A minibinder against an ESAT-6-like protein from Lentzea

The target was an ESAT-6-like protein from Lentzea. Its binding site ran along its helices, a long strip of aliphatic and aromatic side chains interspersed with charged ones, and took in the connecting loop. The starting binder had 66 residues in two helices. All structures and binding outcomes here were predicted by computation, and none came from an assay.

Target sequence: MIKVTFGELQSASSQINSAYNKITGELEGLEGRVKAVLAGYDGESSEAYNNAQREWDTAAAELAQVLSSVGVAVQQAADAYQEGERRNASRWG

Starting binder: DDEEEKEEILAEFTKIEEDIEDFLDDIYEFAEAEDEVDDDIDEVEEMVEKLMKAFSKQISTFESLQ

Modelled complex:
Amino acid sequence: MIKVTFGELQSASSQINSAYNKITGELEGLEGRVKAVLAGYDGESSEAYNNAQREWDTAAAELAQVLSSVGVAVQQAADAYQEGERRNASRWG
Amino acid sequence: DDEEEKEEILAEFTKIEEDIEDFLDDIYEFAEAEDEVDDDIDEVEEMVEKLMKAFSKQISTFESLQ
């Protein structure tokens, strides 16, 4: 069955999303400084970096989609649990 | 000046890499504690590993700028 409460599950999901935002925000915060440095270097080596950044952008976008699915799944689990409790409370009443 | 800025950015990249490692650890802890969303969490784990690989390439190519 479930090892954690749904409140703990929702909190962990939020923490994961916060970590994602922190990491992507840190790299975005460096973007202008990186561009300035790249301007001083050869186009071939700058292109290698830009290709690596493109791979990052793709991976980050894919991760964002998966994290959204986790948030939906966690919320659906919480909703199903609440509905089961409501049904049980009604039975007792 | 540019050389100093490159080194400063590399230090920031290293801190981000550590944050990604910490993120992956958080995912592992969540995966161990959670049954209901197992498939989604496995996919998150895979994507964070993919993100780490992509970032390692950013560091490597940035360090190798010529």
């Amino acid at each position: 069955m479930i090892k954690v409460t749904f409140g703990e599950l929702q909190s962990a999901s939020s923490q994961i999303n916060s970590a994602y935002n922190k990491i992507t925000g840190e790299l975005e915060g460096l973007e202008g400084r990186v561009k300035a440095v790249l301007a001083g270097y050869d186009g071939e080596s700058s292109e290698a970096y830009n290709n690596a950044q493109r791979e990052w952008d793709t991976a980050a976008a894919e991760l964002a989609q998966v994290l959204s699915s986790v948030g939906v799944a966690v919320q659906q689990a919480a909703d199903a649990y609440q509905e089961g409790e409501r049904r049980n409370a009604s039975r007792w009443g | 000046d540019d050389e100093e800025e490159k080194e400063e950015i590399l230090a920031e990249f290293t801190k981000i890499e550590e944050d990604i490692e910490d993120f992956l650890d958080d995912i592992y802890e969540f995966a161990e504690a959670e049954d209901e969303v197992d498939d989604d969490i496995d996919e998150v784990e895979e994507m964070v590993e993919k993100l780490m690989k992509a970032f390692s390439k950013q560091i490597s190519t940035f360090e190798s700028l010529q």

Each variant was compared with the parent sequence, meaning the best design at that point. All mutations were in the binder.

L65V shortened a leucine near the binder's C-terminus that rested against target L38, Y41 and S45. The variant was predicted to match the parent sequence in binding. Valine kept target Y41 and S45, while binder F62 picked up L38, perhaps compensating for the shorter reach.

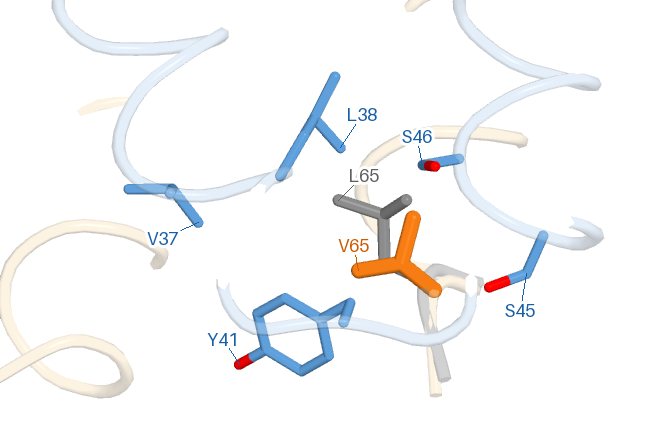
L65V near target L38, Y41 and S45, with the old side chain gray, the new one orange and target residues blue. Here and below, any dashes link polar atoms that lie close in one sampled model; the discussion ignores those that don't recur across predictions.

E5H and F23Y changed the first helix, where E5 formed a salt bridge with target R33 and F23 lay among target I16, A19, Y20, I23 and L63. The pair was computed to be strongly unfavorable for binding. Histidine lost the salt bridge, and tyrosine left target I16, Y20 and L63 and hydrogen-bonded to E26. The hydroxyl may have drawn the ring out of its hydrophobic seat, although neither mutation was tested alone.

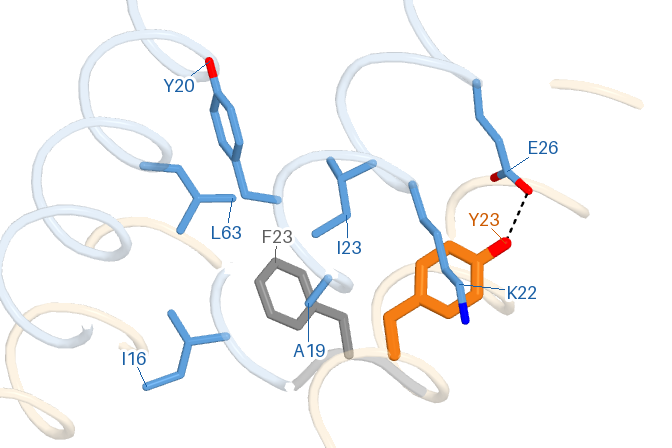
F23Y among target I16, Y20, I23, E26 and L63.

E36D shortened a loop residue with no stable target contact, and Q66I replaced the terminal glutamine, whose backbone hydrogen-bonded to target D42 and S45. This form was predicted to grip the target less tightly. D36 remained free, while I66 lost both bonds and only grazed target Y41. Branching close to the backbone may have disturbed the terminus, but that mutation was not isolated.

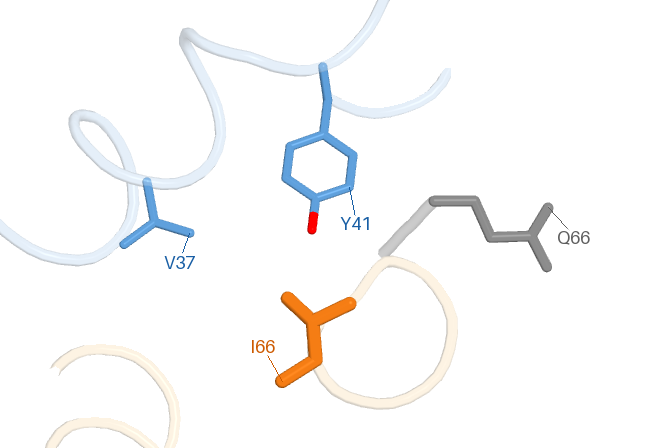
Q66I near target V37 and Y41, with the old binder laid onto the new pose.

K50E was paired with L65V. In the second helix, K50 touched target A59 and formed a salt bridge with E62, while L65 met target L38, Y41 and S45. The modelled interaction was preserved. E50 made no lasting contact, and binder F62 again took over target L38, so the salt bridge appeared dispensable.

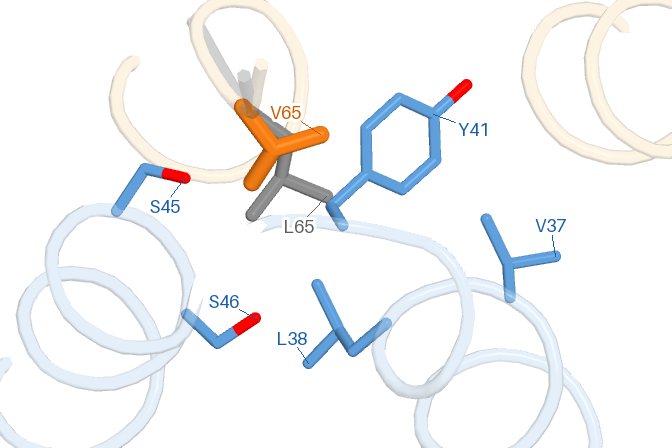
L65V beside target L38, Y41 and S45.

Q58F replaced a second-helix glutamine that hydrogen-bonded to target Y49 and lay against A52, Q53 and W56. It rendered the binder far less sticky in the prediction. Phenylalanine kept those neighbours and reached target L27, but the hydrogen bond vanished and binder F13 lost its own contact with L27. The ring probably crowded a site better suited to a slimmer, polar side chain.

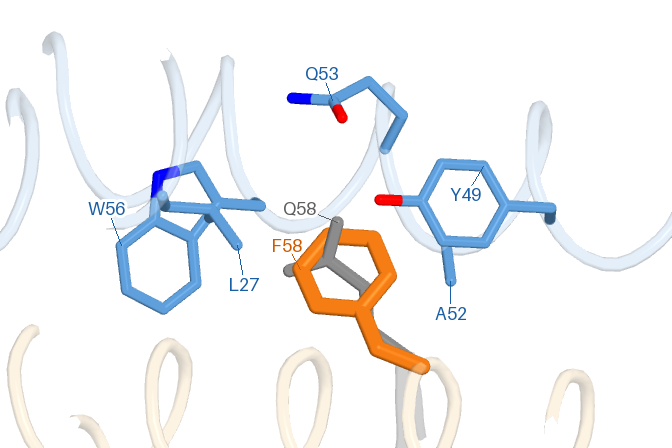
Q58F among target L27, Y49, A52, Q53 and W56.

E43V changed a second-helix glutamate lying against target V66. The binder carrying it was predicted to perform about as well as the parent sequence. Valine touched the same residue, suggesting that this contact did not depend on charge.

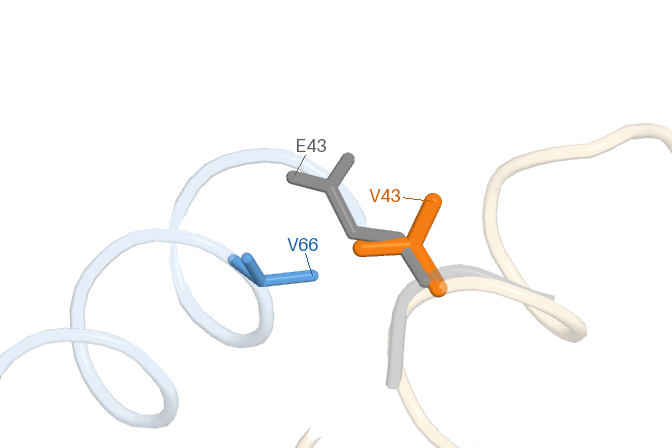
E43V beside target V66.

A33V enlarged an alanine at the end of the first helix that only brushed target K3 and V4. The mutation was computed to be neutral for binding. Valine settled against target V4, apparently too small a gain to matter.

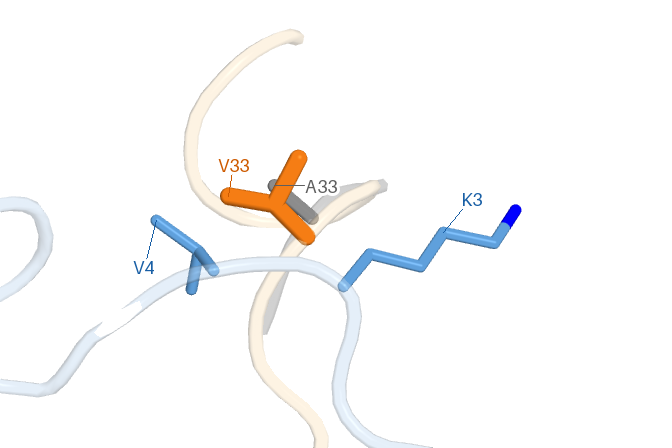
A33V beside target K3 and V4.

D35G removed a loop side chain that had no regular partner on the target. This form was expected to grip about as tightly as the parent sequence. Glycine also made no stable contact, so there was probably little to lose.

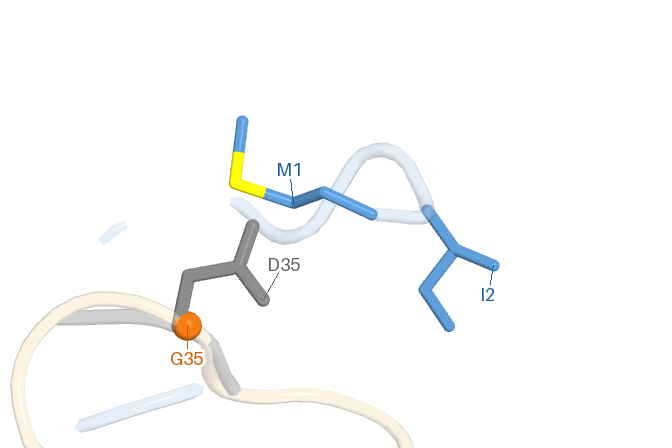
D35G near target M1 and I2.

A54L enlarged a second-helix alanine facing target E55 and W56. The predicted interaction was strengthened, and the variant became the parent sequence. Leucine kept the same partners, plausibly covering more of their nonpolar surface. Nearby contacts also shifted, with binder L51 gaining a backbone hydrogen bond to target W56 and binder M47 reaching target V66.

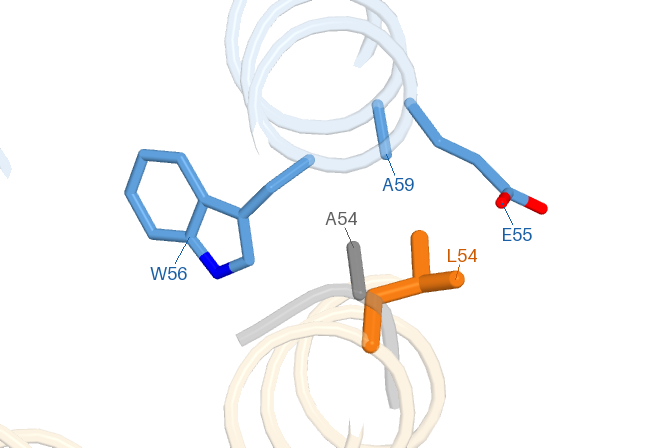
A54L against target E55, W56 and A59.

F30D and L65M replaced a first-helix ring resting on target L9 and A12 and the leucine beside target L38, Y41 and S45. Together they made the modelled binder less sticky. Methionine kept the leucine's partners, whereas aspartate only skimmed target A12 and Q15. Placing a charge at a hydrophobic patch was the likelier cause, though the mutations were not separated.

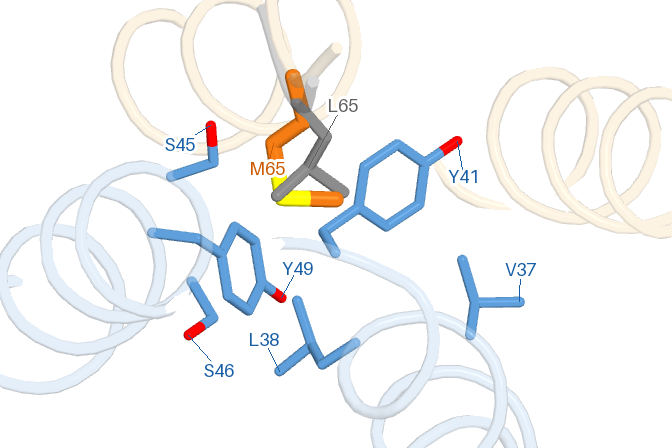
L65M among target L38, Y41 and S45.

E36Q and D40N neutralized the free loop glutamate and a second-helix aspartate touching target V70. The variant equalled the parent sequence in predicted binding. Q36 stayed unengaged and N40 stayed on target V70, suggesting that removing these charges was not enough to matter.

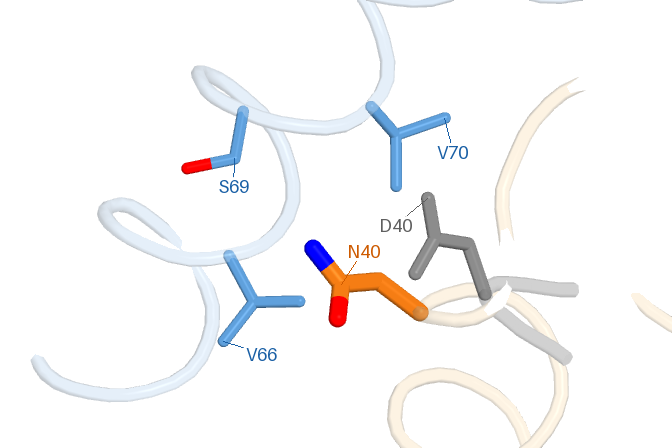
D40N near target V66, S69 and V70.

E36Y and D40K changed the same two residues, one without a partner and one on target V70. The pair was computed to be favorable for binding and joined A54L in the parent sequence. Tyrosine nestled against target I2, F6 and A77, while lysine lay along target V70 and A73 and hydrogen-bonded to S69. Binder E32 and D35 gained hydrogen bonds to target K3 and M1, respectively. Extending the interface probably helped, though the share owed to each mutation was unknown.

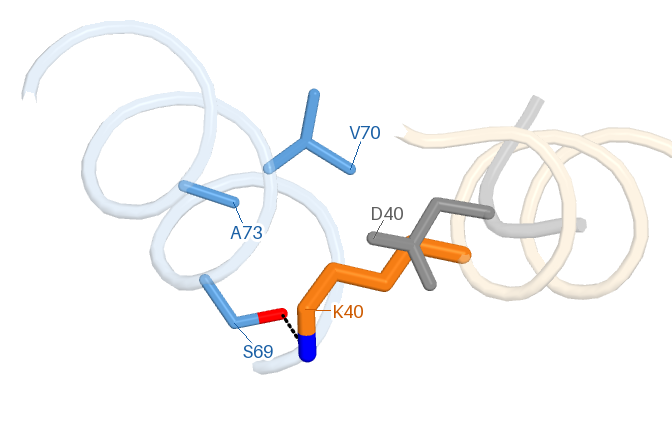
D40K beside target S69, V70 and A73.

E12R reversed the charge of a first-helix residue touching target L30. This form was predicted to hold the target about as tightly. Arginine kept that contact despite lying near the positive target R33, perhaps because the contact relied on the side chain's hydrocarbon stem.

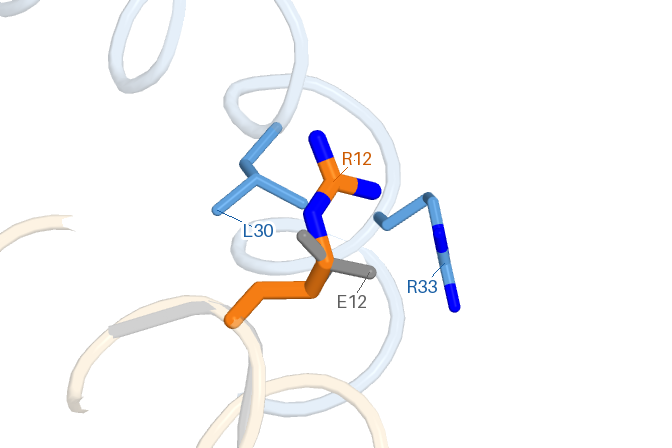
E12R near target L30 and R33.

Y36Q and L51H replaced the loop tyrosine on target I2, F6 and A77 and a second-helix leucine on target W56, A59 and A60. The computed interaction was greatly weakened. Glutamine barely reached target A77, and histidine hydrogen-bonded to target Y20 but lost A60 and the backbone bond to W56. Both the missing aromatic contact and a polar ring in hydrophobic surroundings could have contributed.

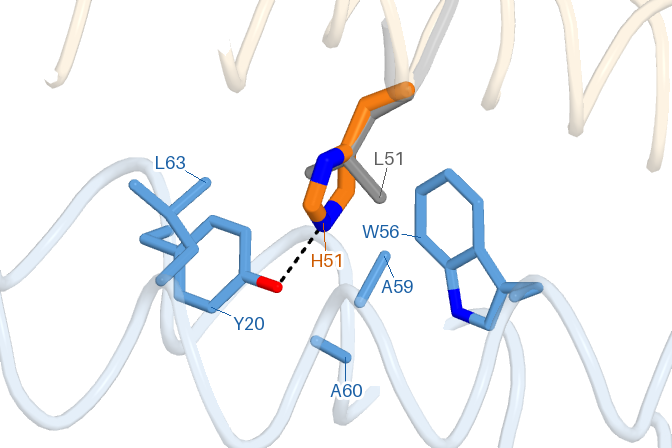
L51H among target Y20, W56, A59, A60 and L63.

D26L and A33M altered the first helix, where D26 had no stable partner and A33 shared a backbone hydrogen bond with target K3. They left the binder no more or less sticky in the prediction. Leucine grazed target Q15, I16 and A19, and methionine met target V4 and A12. Lost hydrogen bonds to target M1, K3 and S69 may have offset these gains.

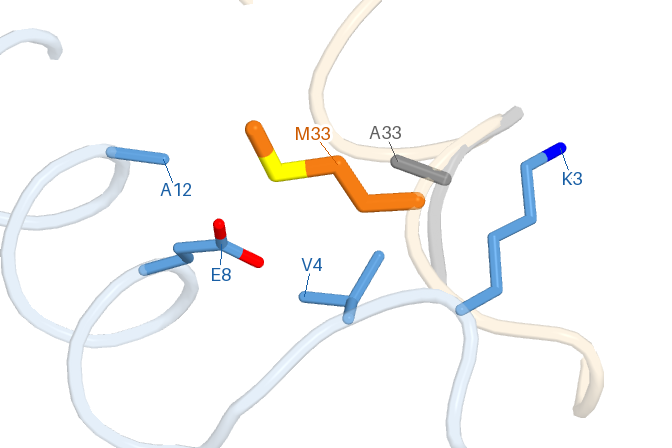
A33M near target K3, V4, E8 and A12.

M47K replaced a second-helix methionine spanning target E62, L63 and V66. The binder carrying it was predicted to match the parent sequence. Lysine kept these partners and added a salt bridge to target E62. Its long stem probably stood in for methionine, while contacts lost around the binder's loop may have cancelled any benefit.

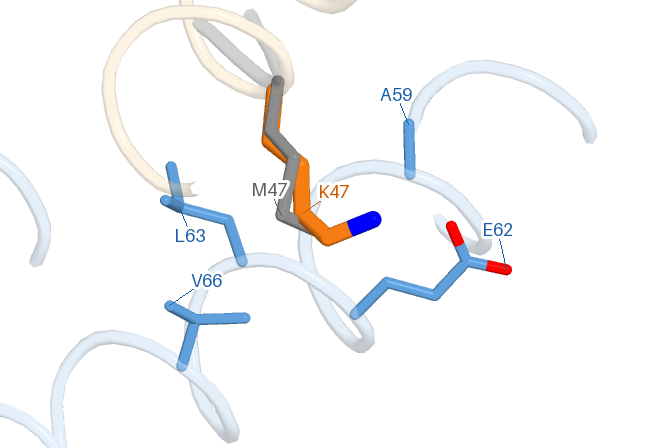
M47K beside target E62, L63 and V66.

E5I and D26L replaced the glutamate that paired with target R33 and touched V37, and the unengaged first-helix aspartate. The combination was computed to be neutral for binding. Isoleucine only brushed the old partners, while leucine lay against target Q15 and I16. Binder E12 formed a salt bridge with target R33, possibly replacing the lost one.

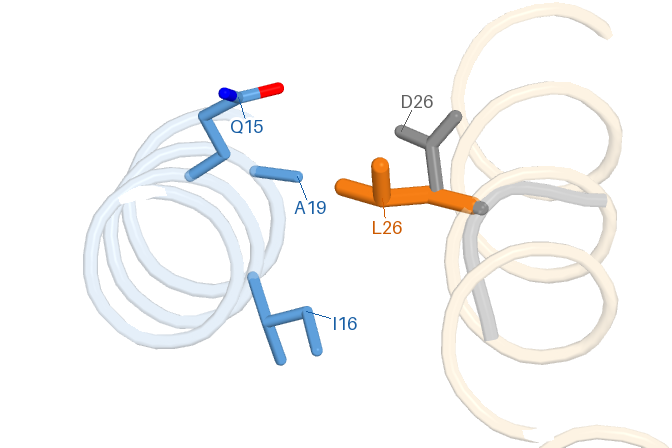
D26L near target Q15, I16 and A19.

D2F changed an aspartate near the binder's N-terminus that lightly touched target G40 and Y41. This form was expected to grip about as tightly as the parent sequence. The ring rested on target V37, G40 and Y41, and the contacts did not explain why this brought no gain.

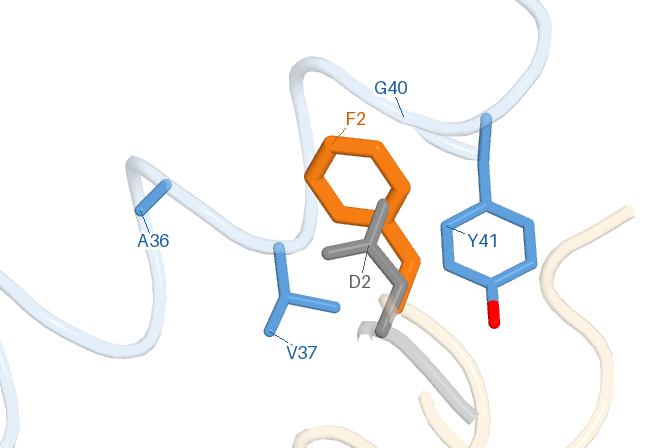
D2F near target V37, G40 and Y41.

The best design carried A54L, E36Y and D40K. It was predicted to bind better than the starting binder, and its interface was modelled with confidence.

Final binder: DDEEEKEEILAEFTKIEEDIEDFLDDIYEFAEAEDYVDDKIDEVEEMVEKLMKLFSKQISTFESLQ

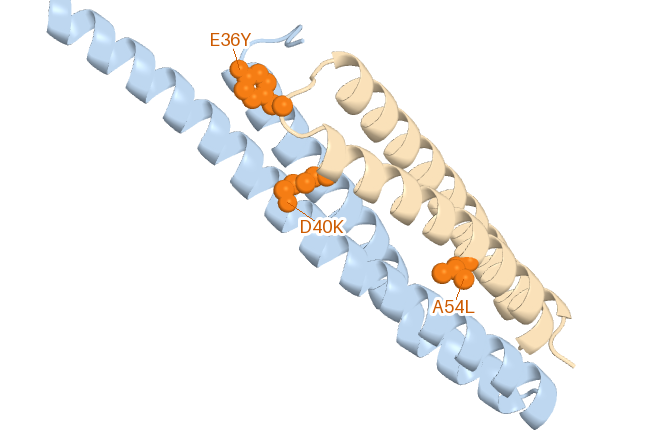
The final complex, with the target pale blue, the binder pale orange and the E36Y, D40K and A54L side chains as orange spheres.

Overall, the predictions favored a long hydrophobic face, carried by binder I9, F13, F23 and F30 on the first helix and V44, L51, F55 and F62 on the second. They preferred leucine to alanine at binder position 54, beside target W56, and rewarded tyrosine at 36 together with lysine at 40, reaching the target's N-terminus and its S69 to A77 stretch. They also favored keeping binder Q58 hydrogen-bonded to target Y49, and probably the backbone of binder Q66 bonded to target D42 and S45.

The changes to avoid were phenylalanine at binder position 58 and, judging only from paired mutations, more polar side chains at 23, 30 and 51, loss of the ring at 36, and isoleucine at 66. Charge changes at binder positions 12, 43, 47 and 50, and added hydrophobic bulk at 2, 26 and 33, were tolerated but brought no predicted gain.